Designing a minibinder against shikimate kinase

A phenylalanine on one helix of shikimate kinase offers its ring to a binder, with further hydrophobic side chains and a few polar ones nearby. The target is a Geovibrionaceae enzyme, and the binder was a helical miniprotein of 83 residues. Every structure and outcome here reflects how a computational model saw the interface, and none was measured at the bench.

Target: MKNIYLIGFMGTGKSSVGRLLAEDLGASYVDTDQMVIEKTGREITNIFEEDSEEDFRRLETEVLSEVVDKENLVVSTGGGIVVTMGNLEAMRQTGFVVTLIADANTILERISSDETCRPLLEVEEPFEEIKRLLFERASFYINAHHIVDTSDITPREAADCILEKLKEYNG

Starting binder: MSDLVRMVREAVEEFNRILRDEAVFEEFLEELREHPEQLEEVLEAFEEQLEKAEELAEVSGMEYAEEFVELLEERIERLREEL

Predicted starting complex, target first:
């Protein structure tokens, strides 16, 4: 089975949907942010603060290159992975790419309960910053194989929708 | 597939630059004017991207997605002026 890549902003349900998909397909679940943490022994926020965003993006691409050489994975990706040159294309060439979206209010609500998202919440206008980032990334998010809005459906329903579309992709 | 069409359909980073940077879009138009036989297929490629953007806007109902649709519509209108 080719890999399934979940892209999209943080707070769109990539982890919960991805874990269900992996279970349904008998695949392994991986998270590129967790792979960076394991590779470096450092939290993502510390990499940003002590080194740079550029350093994080380089590490992110390194772990993605390891993933694309494998198969039978459901891959949850970092919210900004698509902006780095070549990453989206590598995912599209090696698997089925699904964008998870949610409205900005839903995203804000979900990330408010997640400590790893604290830097985004510390800006003056978090809702407007979420909208700005979504606009900046829209060209990448529309260039997946499928888009799922998770705002008003359960992770189970989202996973079922993706499974149906996967049959068409493999068809 | 021509290089111009590939930029729109497949090279998402280049497509993004064309959309968001006026100077890059003008360079793209100048190249297209030298290859007018490609205009119909380039328009089709942009319209394919617009359909995807319209799906995003419909699914999300969000202002940013509607703004992105408007950006694509503006670029398409300028391409149609080359007919």
């Amino acid at each position: 089975m080719k890999n399934i890549y979940l892209i999209g902003f943080m707070g769109t349900g990539k982890s919960s949907v991805g874990r269900l998909l992996a279970e349904d397909l008998g695949a392994s679940y991986v998270d590129t942010d967790q792979m960076v943490i394991e590779k470096t022994g450092r939290e993502i926020t510390n990499i940003f603060e002590e080194d740079s965003e550029e350093d994080f993006r380089r590490l992110e691409t390194e772990v993605l290159s390891e993933v694309v050489d494998k198969e039978n994975l459901v891959v949850s990706t970092g919210g900004g992975i698509v902006v780095t040159m070549g990453n989206l294309e590598a995912m599209r060439q090696t698997g089925f790419v699904v964008t998870l979206i949610a409205d900005a209010n839903t995203i804000l609500e979900r990330i408010s309960s997640d400590e790893t998202c604290r830097p985004l919440l510390e800006v003056e206008e978090p809702f407007e910053e979420i909208k700005r980032l979504l606009f900046e990334r829209a060209s990448f998010y529309i260039n997946a194989h499928h888009i799922v809005d998770t705002s008003d459906i359960t992770p189970r329903e989202a996973a079922d929708c993706i499974l149906e579309k996967l049959k068409e992709y493999n068809g | 597939m021509s290089d111009l069409v590939r930029m729109v359909r497949e090279a998402v980073e280049e497509f993004n630059r064309i959309l968001r940077d006026e100077a890059v879009f003008e360079e793209f138009l100048e190249e297209l004017r030298e290859h007018p036989e490609q205009l119909e297929e380039v328009l089709e490629a942009f319209e394919e991207q617009l359909e995807k953007a319209e799906e995003l806007a419909e699914v999300s109902g969000m202002e940013y997605a509607e703004e992105f649709v408007e950006l694509l519509e503006e670029r398409i209108e300028r391409l149609r002026e080359e007919l």

All mutations were in the binder, and each variant was compared with the parent, meaning the best design up to that point.

The first variant, Y64H, replaced a helix 5 tyrosine that lay against target Leu134 and Phe135. It was predicted to be severely damaging. Histidine reached the same two residues, but its smaller, more polar ring probably covered this greasy patch less well.

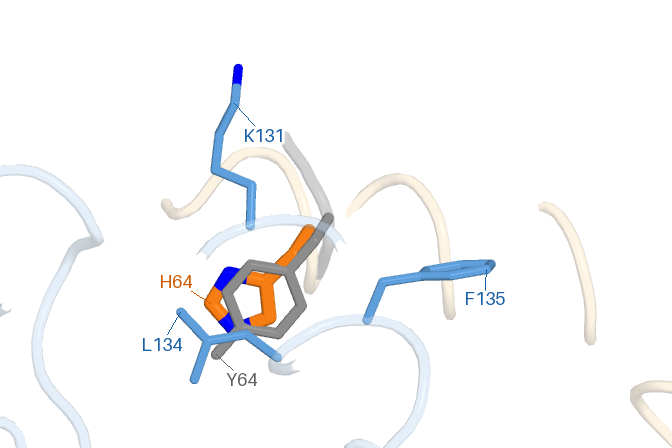
Y64H beside target Lys131, Leu134 and Phe135, with the old side chain gray, the new one orange and target residues blue. In every panel, a dashed line is a polar contact in that particular model; the text goes by what most predictions agree on, which may be fewer bonds.

F15L/Y64W changed the same tyrosine along with Phe15, which rested on target Ser139 from helix 2. The pair came out ahead in the prediction and became the parent. Trp64 packed against target Leu134 and Ala138, Leu15 only grazed Ser139, and binder Arg20 traded a hydrogen bond to the Phe135 backbone for a salt bridge with Glu136. A larger ring plausibly suits the hydrophobic patch, though neither mutation was tested alone.

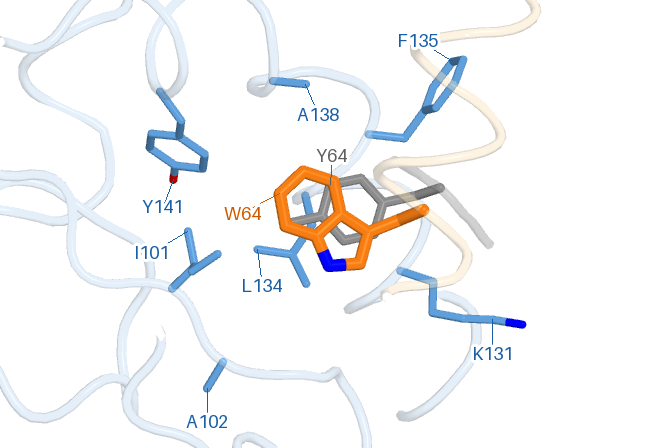
Y64W among target Lys131, Leu134, Phe135 and Ala138.

A11S altered a loop alanine with no lasting target contact. It was expected to hurt. The serine brushed target Met85 and Glu89, which hardly explains the loss.

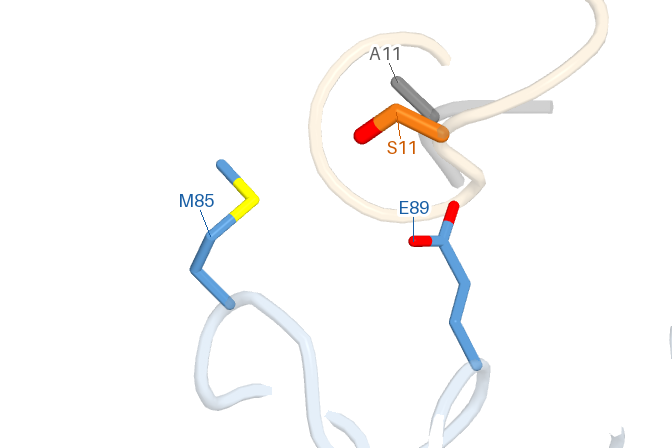
A11S near target Met85 and Glu89.

In N16S/M62E, the original Asn16 hydrogen bonded to target Ser139 and the Glu136 backbone and leaned on Phe140, while loop residue Met62 covered target Ile101, Ala102 and Asp103. The predicted loss was large. The model could not place this binder reliably, so its contacts are unknown. Serine may be too short to make both of the asparagine's bonds, but either mutation could have contributed.

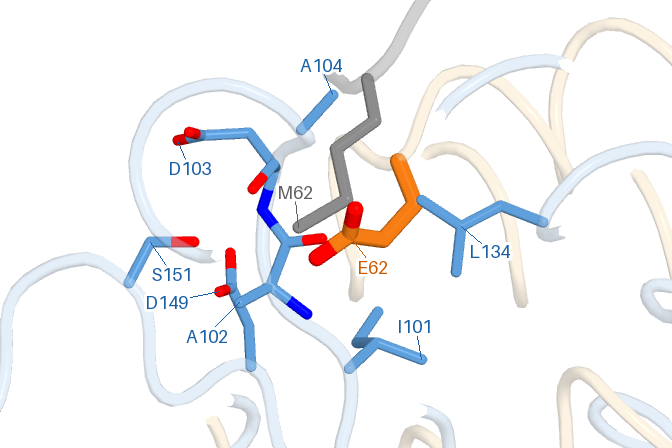
M62E, overlaid on the parent's pose, near target Ile101, Ala102, Asp103 and Ala104.

V12Q/M62F/W64Q exchanged three nonpolar contacts: Val12 with target Leu88, Ser139, Phe140 and Asn143, Met62 with Ile101 through Asp103, and Trp64 with Leu134 and Ala138. This was a much poorer predicted binder. Gln12 lost Leu88, Phe62 moved to Leu134, and Gln64 lay against Lys131 and Phe135. The bonds from binder Asn16 and Arg20 to Glu136 also disappeared. Putting two polar amides on hydrophobic surface was a likely cost.

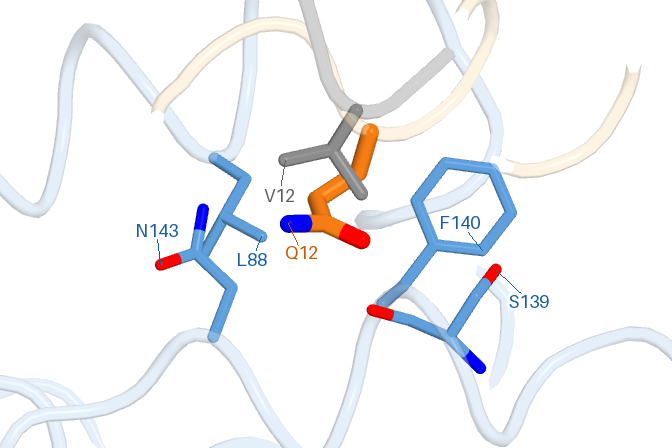
V12Q facing target Leu88, Ser139, Phe140 and Asn143.

Next came E13K/L15Q/L56V. Glu13 had touched target Met85 and Phe140 and hydrogen bonded to the Gly86 backbone, Leu15 had skimmed Ser139, and Leu56 on helix 4 had met Ile142 and Ile147. The variant fell far behind in the prediction. Lys13 kept only Phe140, Gln15 remained peripheral, and Val56 retained both isoleucines. Losing Met85 and the hydrogen bond may have mattered, as may the shorter side chain at 56.

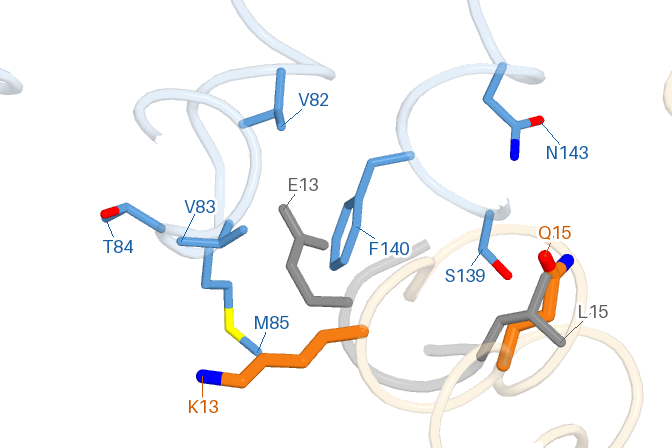
E13K and L15Q near target Met85, Ser139, Phe140 and Asn143.

E13Y changed that glutamate alone, again putting its Met85, Gly86 and Phe140 contacts in play. It was predicted to be advantageous and was carried forward. Tyr13 packed against target Met85, and the backbone of binder Val12 gained a hydrogen bond to target Glu89. The Gly86 bond was evidently dispensable, and an aromatic ring probably makes a better partner for methionine than a charged group does.

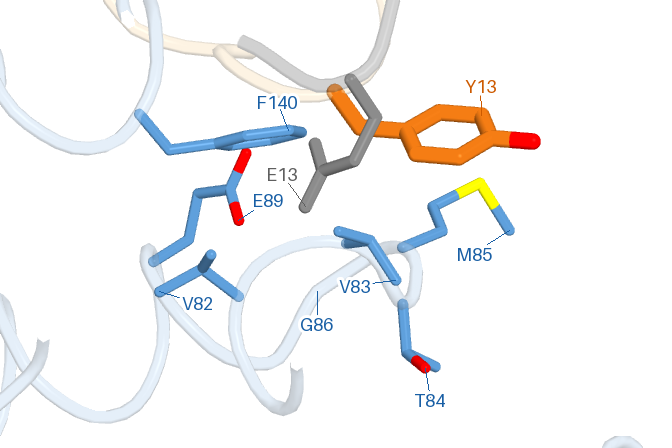
E13Y beside target Val83, Met85, Gly86, Glu89 and Phe140.

L15M replaced a leucine that lightly touched target Ser139 and Asn143. The result was a predicted loss. Methionine held no stable contact with the target. So little was given up at the interface that the cause may lie in the binder's own packing.

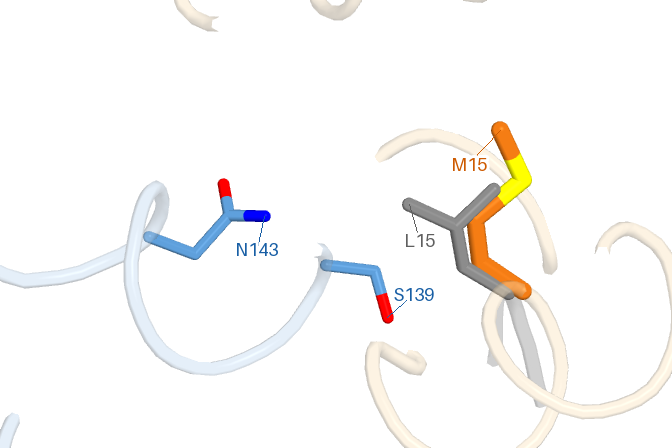
L15M near target Ser139 and Asn143.

L19W enlarged another helix 2 leucine, one just within reach of target Ser139. It was expected to hurt badly. Trp19 lay against target Phe135 and Ser139 and hydrogen bonded to the serine, so the new contacts do not account for the outcome. The bulky ring may have crowded its neighbors.

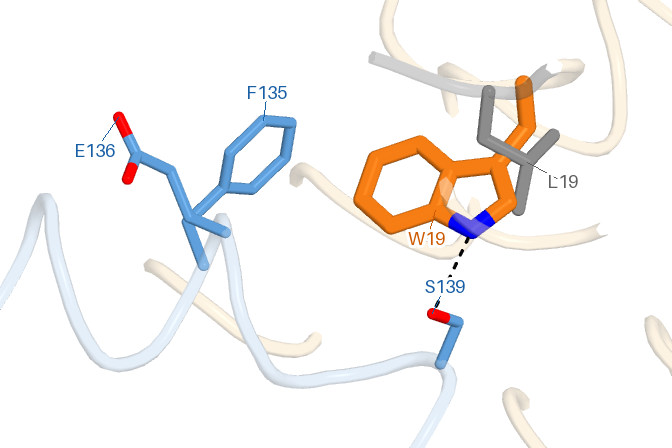
L19W beside target Phe135, Glu136 and Ser139.

L15Y/L56D/M62L involved the marginal Leu15, Leu56 on target Ile101, Ile142 and Ile147, and Met62 on Ile101 through Asp103. The prediction put it far behind the parent. No dependable binding arrangement emerged. Burying an aspartate among three isoleucines is the most obvious suspect, although it was not isolated.

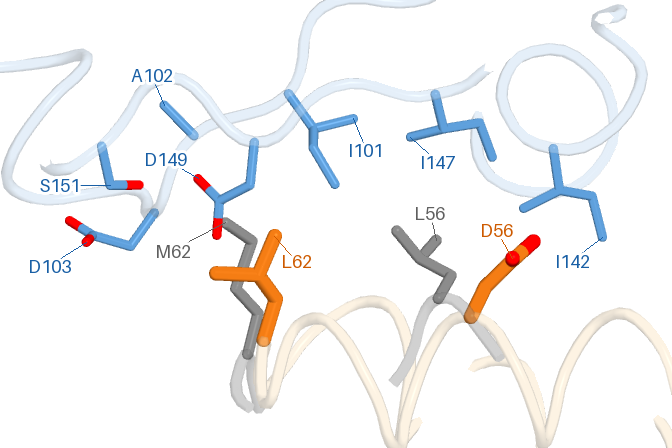
M62L and L56D near target Ile101, Asp103, Ile142 and Ile147.

V12A/S60R/F68Y touched three helices. Val12 sat against target Leu88, Phe140 and Asn143, Ser60 grazed Ile101 and Asp149, and Phe68 nestled among Phe135, Ala138, Ser139 and Ile142. The combination was predicted to be highly damaging. Ala12 kept its backbone bond to Glu89 but packed only against Phe140, Arg60 found no steady partner, and Tyr68 kept all its neighbors. Alanine probably left a gap, and the tyrosine hydroxyl may have been unwelcome in a largely nonpolar space.

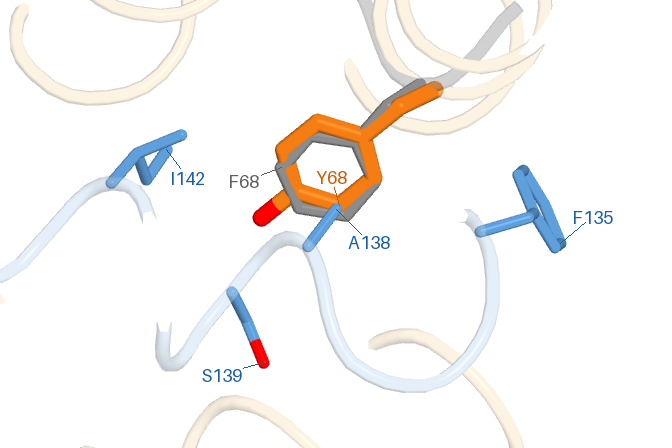
F68Y among target Phe135, Ala138, Ser139 and Ile142.

E55H/M62E/L79V changed two residues without steady target contacts, Glu55 and Leu79, plus Met62 on target Ile101 through Asp103. It was a better predicted binder and took over as the parent. His55 brushed target Ile147, and Val79 stayed clear of the target. Glu62 hydrogen bonded to the Ala104 backbone, which may have offset sitting against the like charge of Asp103. Binder Trp64 lost Ala138, and Val12 lost its Glu89 bond. Credit cannot be assigned to one mutation, but the result points toward N16S as the trouble in N16S/M62E, albeit in a different parent.

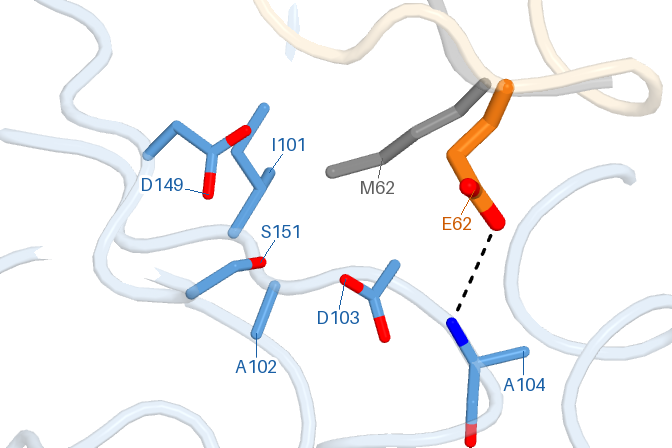
M62E beside target Ile101, Ala102, Asp103 and Ala104.

R20H swapped out the arginine that formed a salt bridge with target Glu136. It was predicted to be tolerated, with essentially no change, and the parent was kept. His20 packed against target Phe135 and Glu136, so ring contact apparently made up for the ion pair.

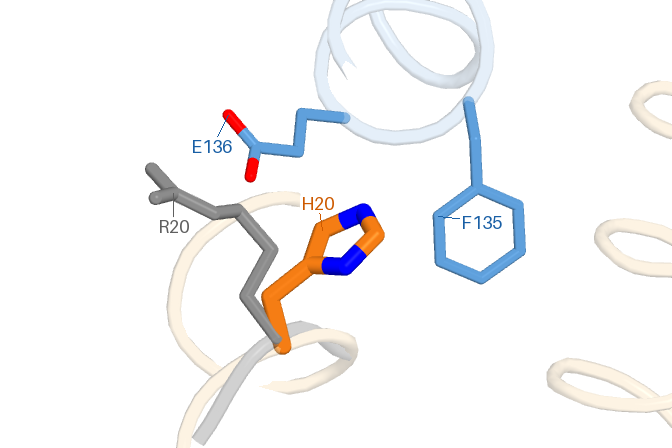
R20H near target Phe135 and Glu136.

L15I/F68Y revisited Leu15, at the fringe of target Ser139 and Asn143, and Phe68, in its niche between Phe135 and Ile142. A large predicted loss followed. Ile15 only skimmed Asn143, and Tyr68 no longer reached Ile142. Both variants carrying Tyr68 did badly, which casts suspicion on the hydroxyl, though a beta-branched isoleucine could also have disturbed helix 2.

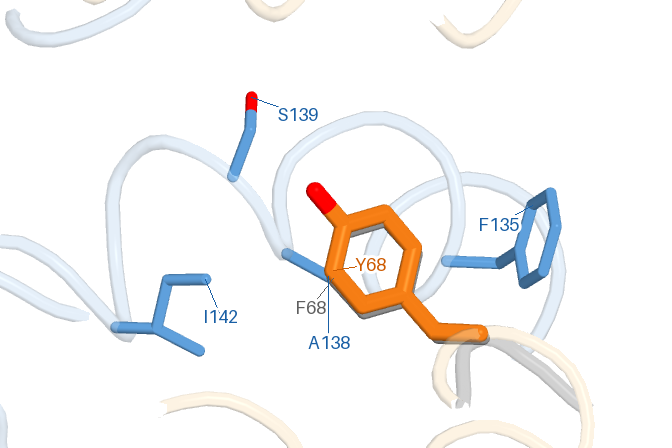
F68Y beside target Phe135, Ala138, Ser139 and Ile142.

E62D/F68D shortened the glutamate that bonded to the target Ala104 backbone and put a charge in place of Phe68, which contacted Phe135, Ala138, Ser139 and Ile142. It came out far behind in the prediction. The model settled on no trustworthy pose. A carboxylate at 68 would lose the ring's packing and be costly to bury, and Asp62 may have fallen short of Ala104.

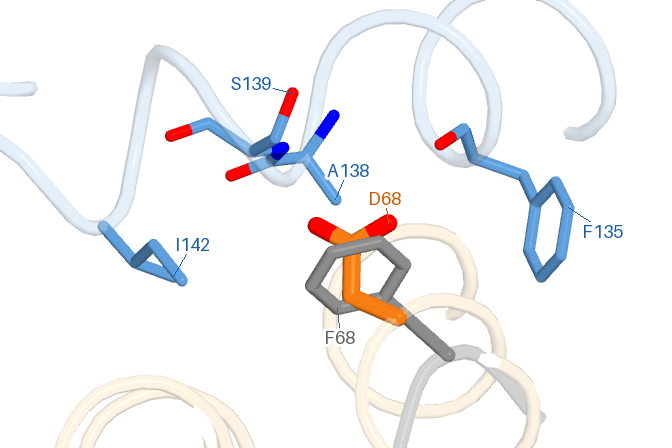
F68D, overlaid on the parent's pose, among target Phe135, Ala138, Ser139 and Ile142.

The best design overall carried E13Y/F15L/E55H/M62E/Y64W/L79V. It was a far better predicted binder than the start, with a confidently modelled interface.

Final binder: MSDLVRMVREAVYELNRILRDEAVFEEFLEELREHPEQLEEVLEAFEEQLEKAEHLAEVSGEEWAEEFVELLEERIERVREEL

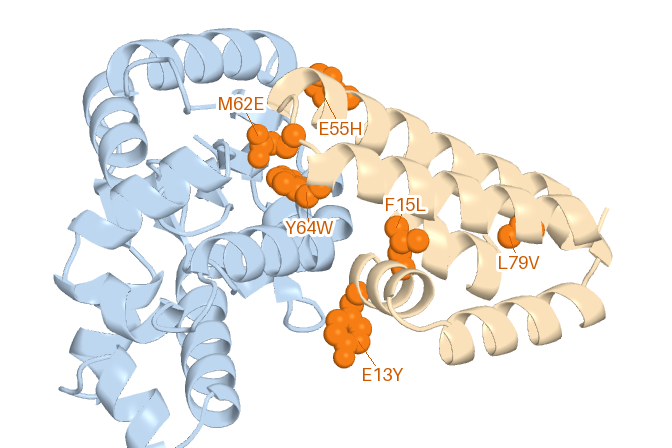
The final complex, with the target pale blue, the binder pale orange and side chains that differ from the start as orange spheres.

The predictions favor a binder that wraps target Phe135 and its neighbors in hydrophobic side chains: a large aromatic at 64 over Leu134 and Phe135, and phenylalanine at 68 reaching Ile142, supported by binder Glu67 and Leu71. They also favor tyrosine at 13 against target Met85 and, on evidence from combined mutations, Val12 against Leu88 and Phe140 and Leu56 against the three isoleucines.

Among polar contacts, binder Asn16 looks worth keeping for its bonds to target Ser139 and Glu136. Binder Gln49 and Lys52 hydrogen bonded to target Asn143 but were never varied. Position 62 accommodated a glutamate reaching the target backbone, and position 20 accepted arginine or histidine. The predictions argue against small or polar replacements at 12, 56, 64 and 68, and against extra bulk at 19. Even at the edge of the interface, they preferred alanine to serine at 11 and leucine to methionine at 15.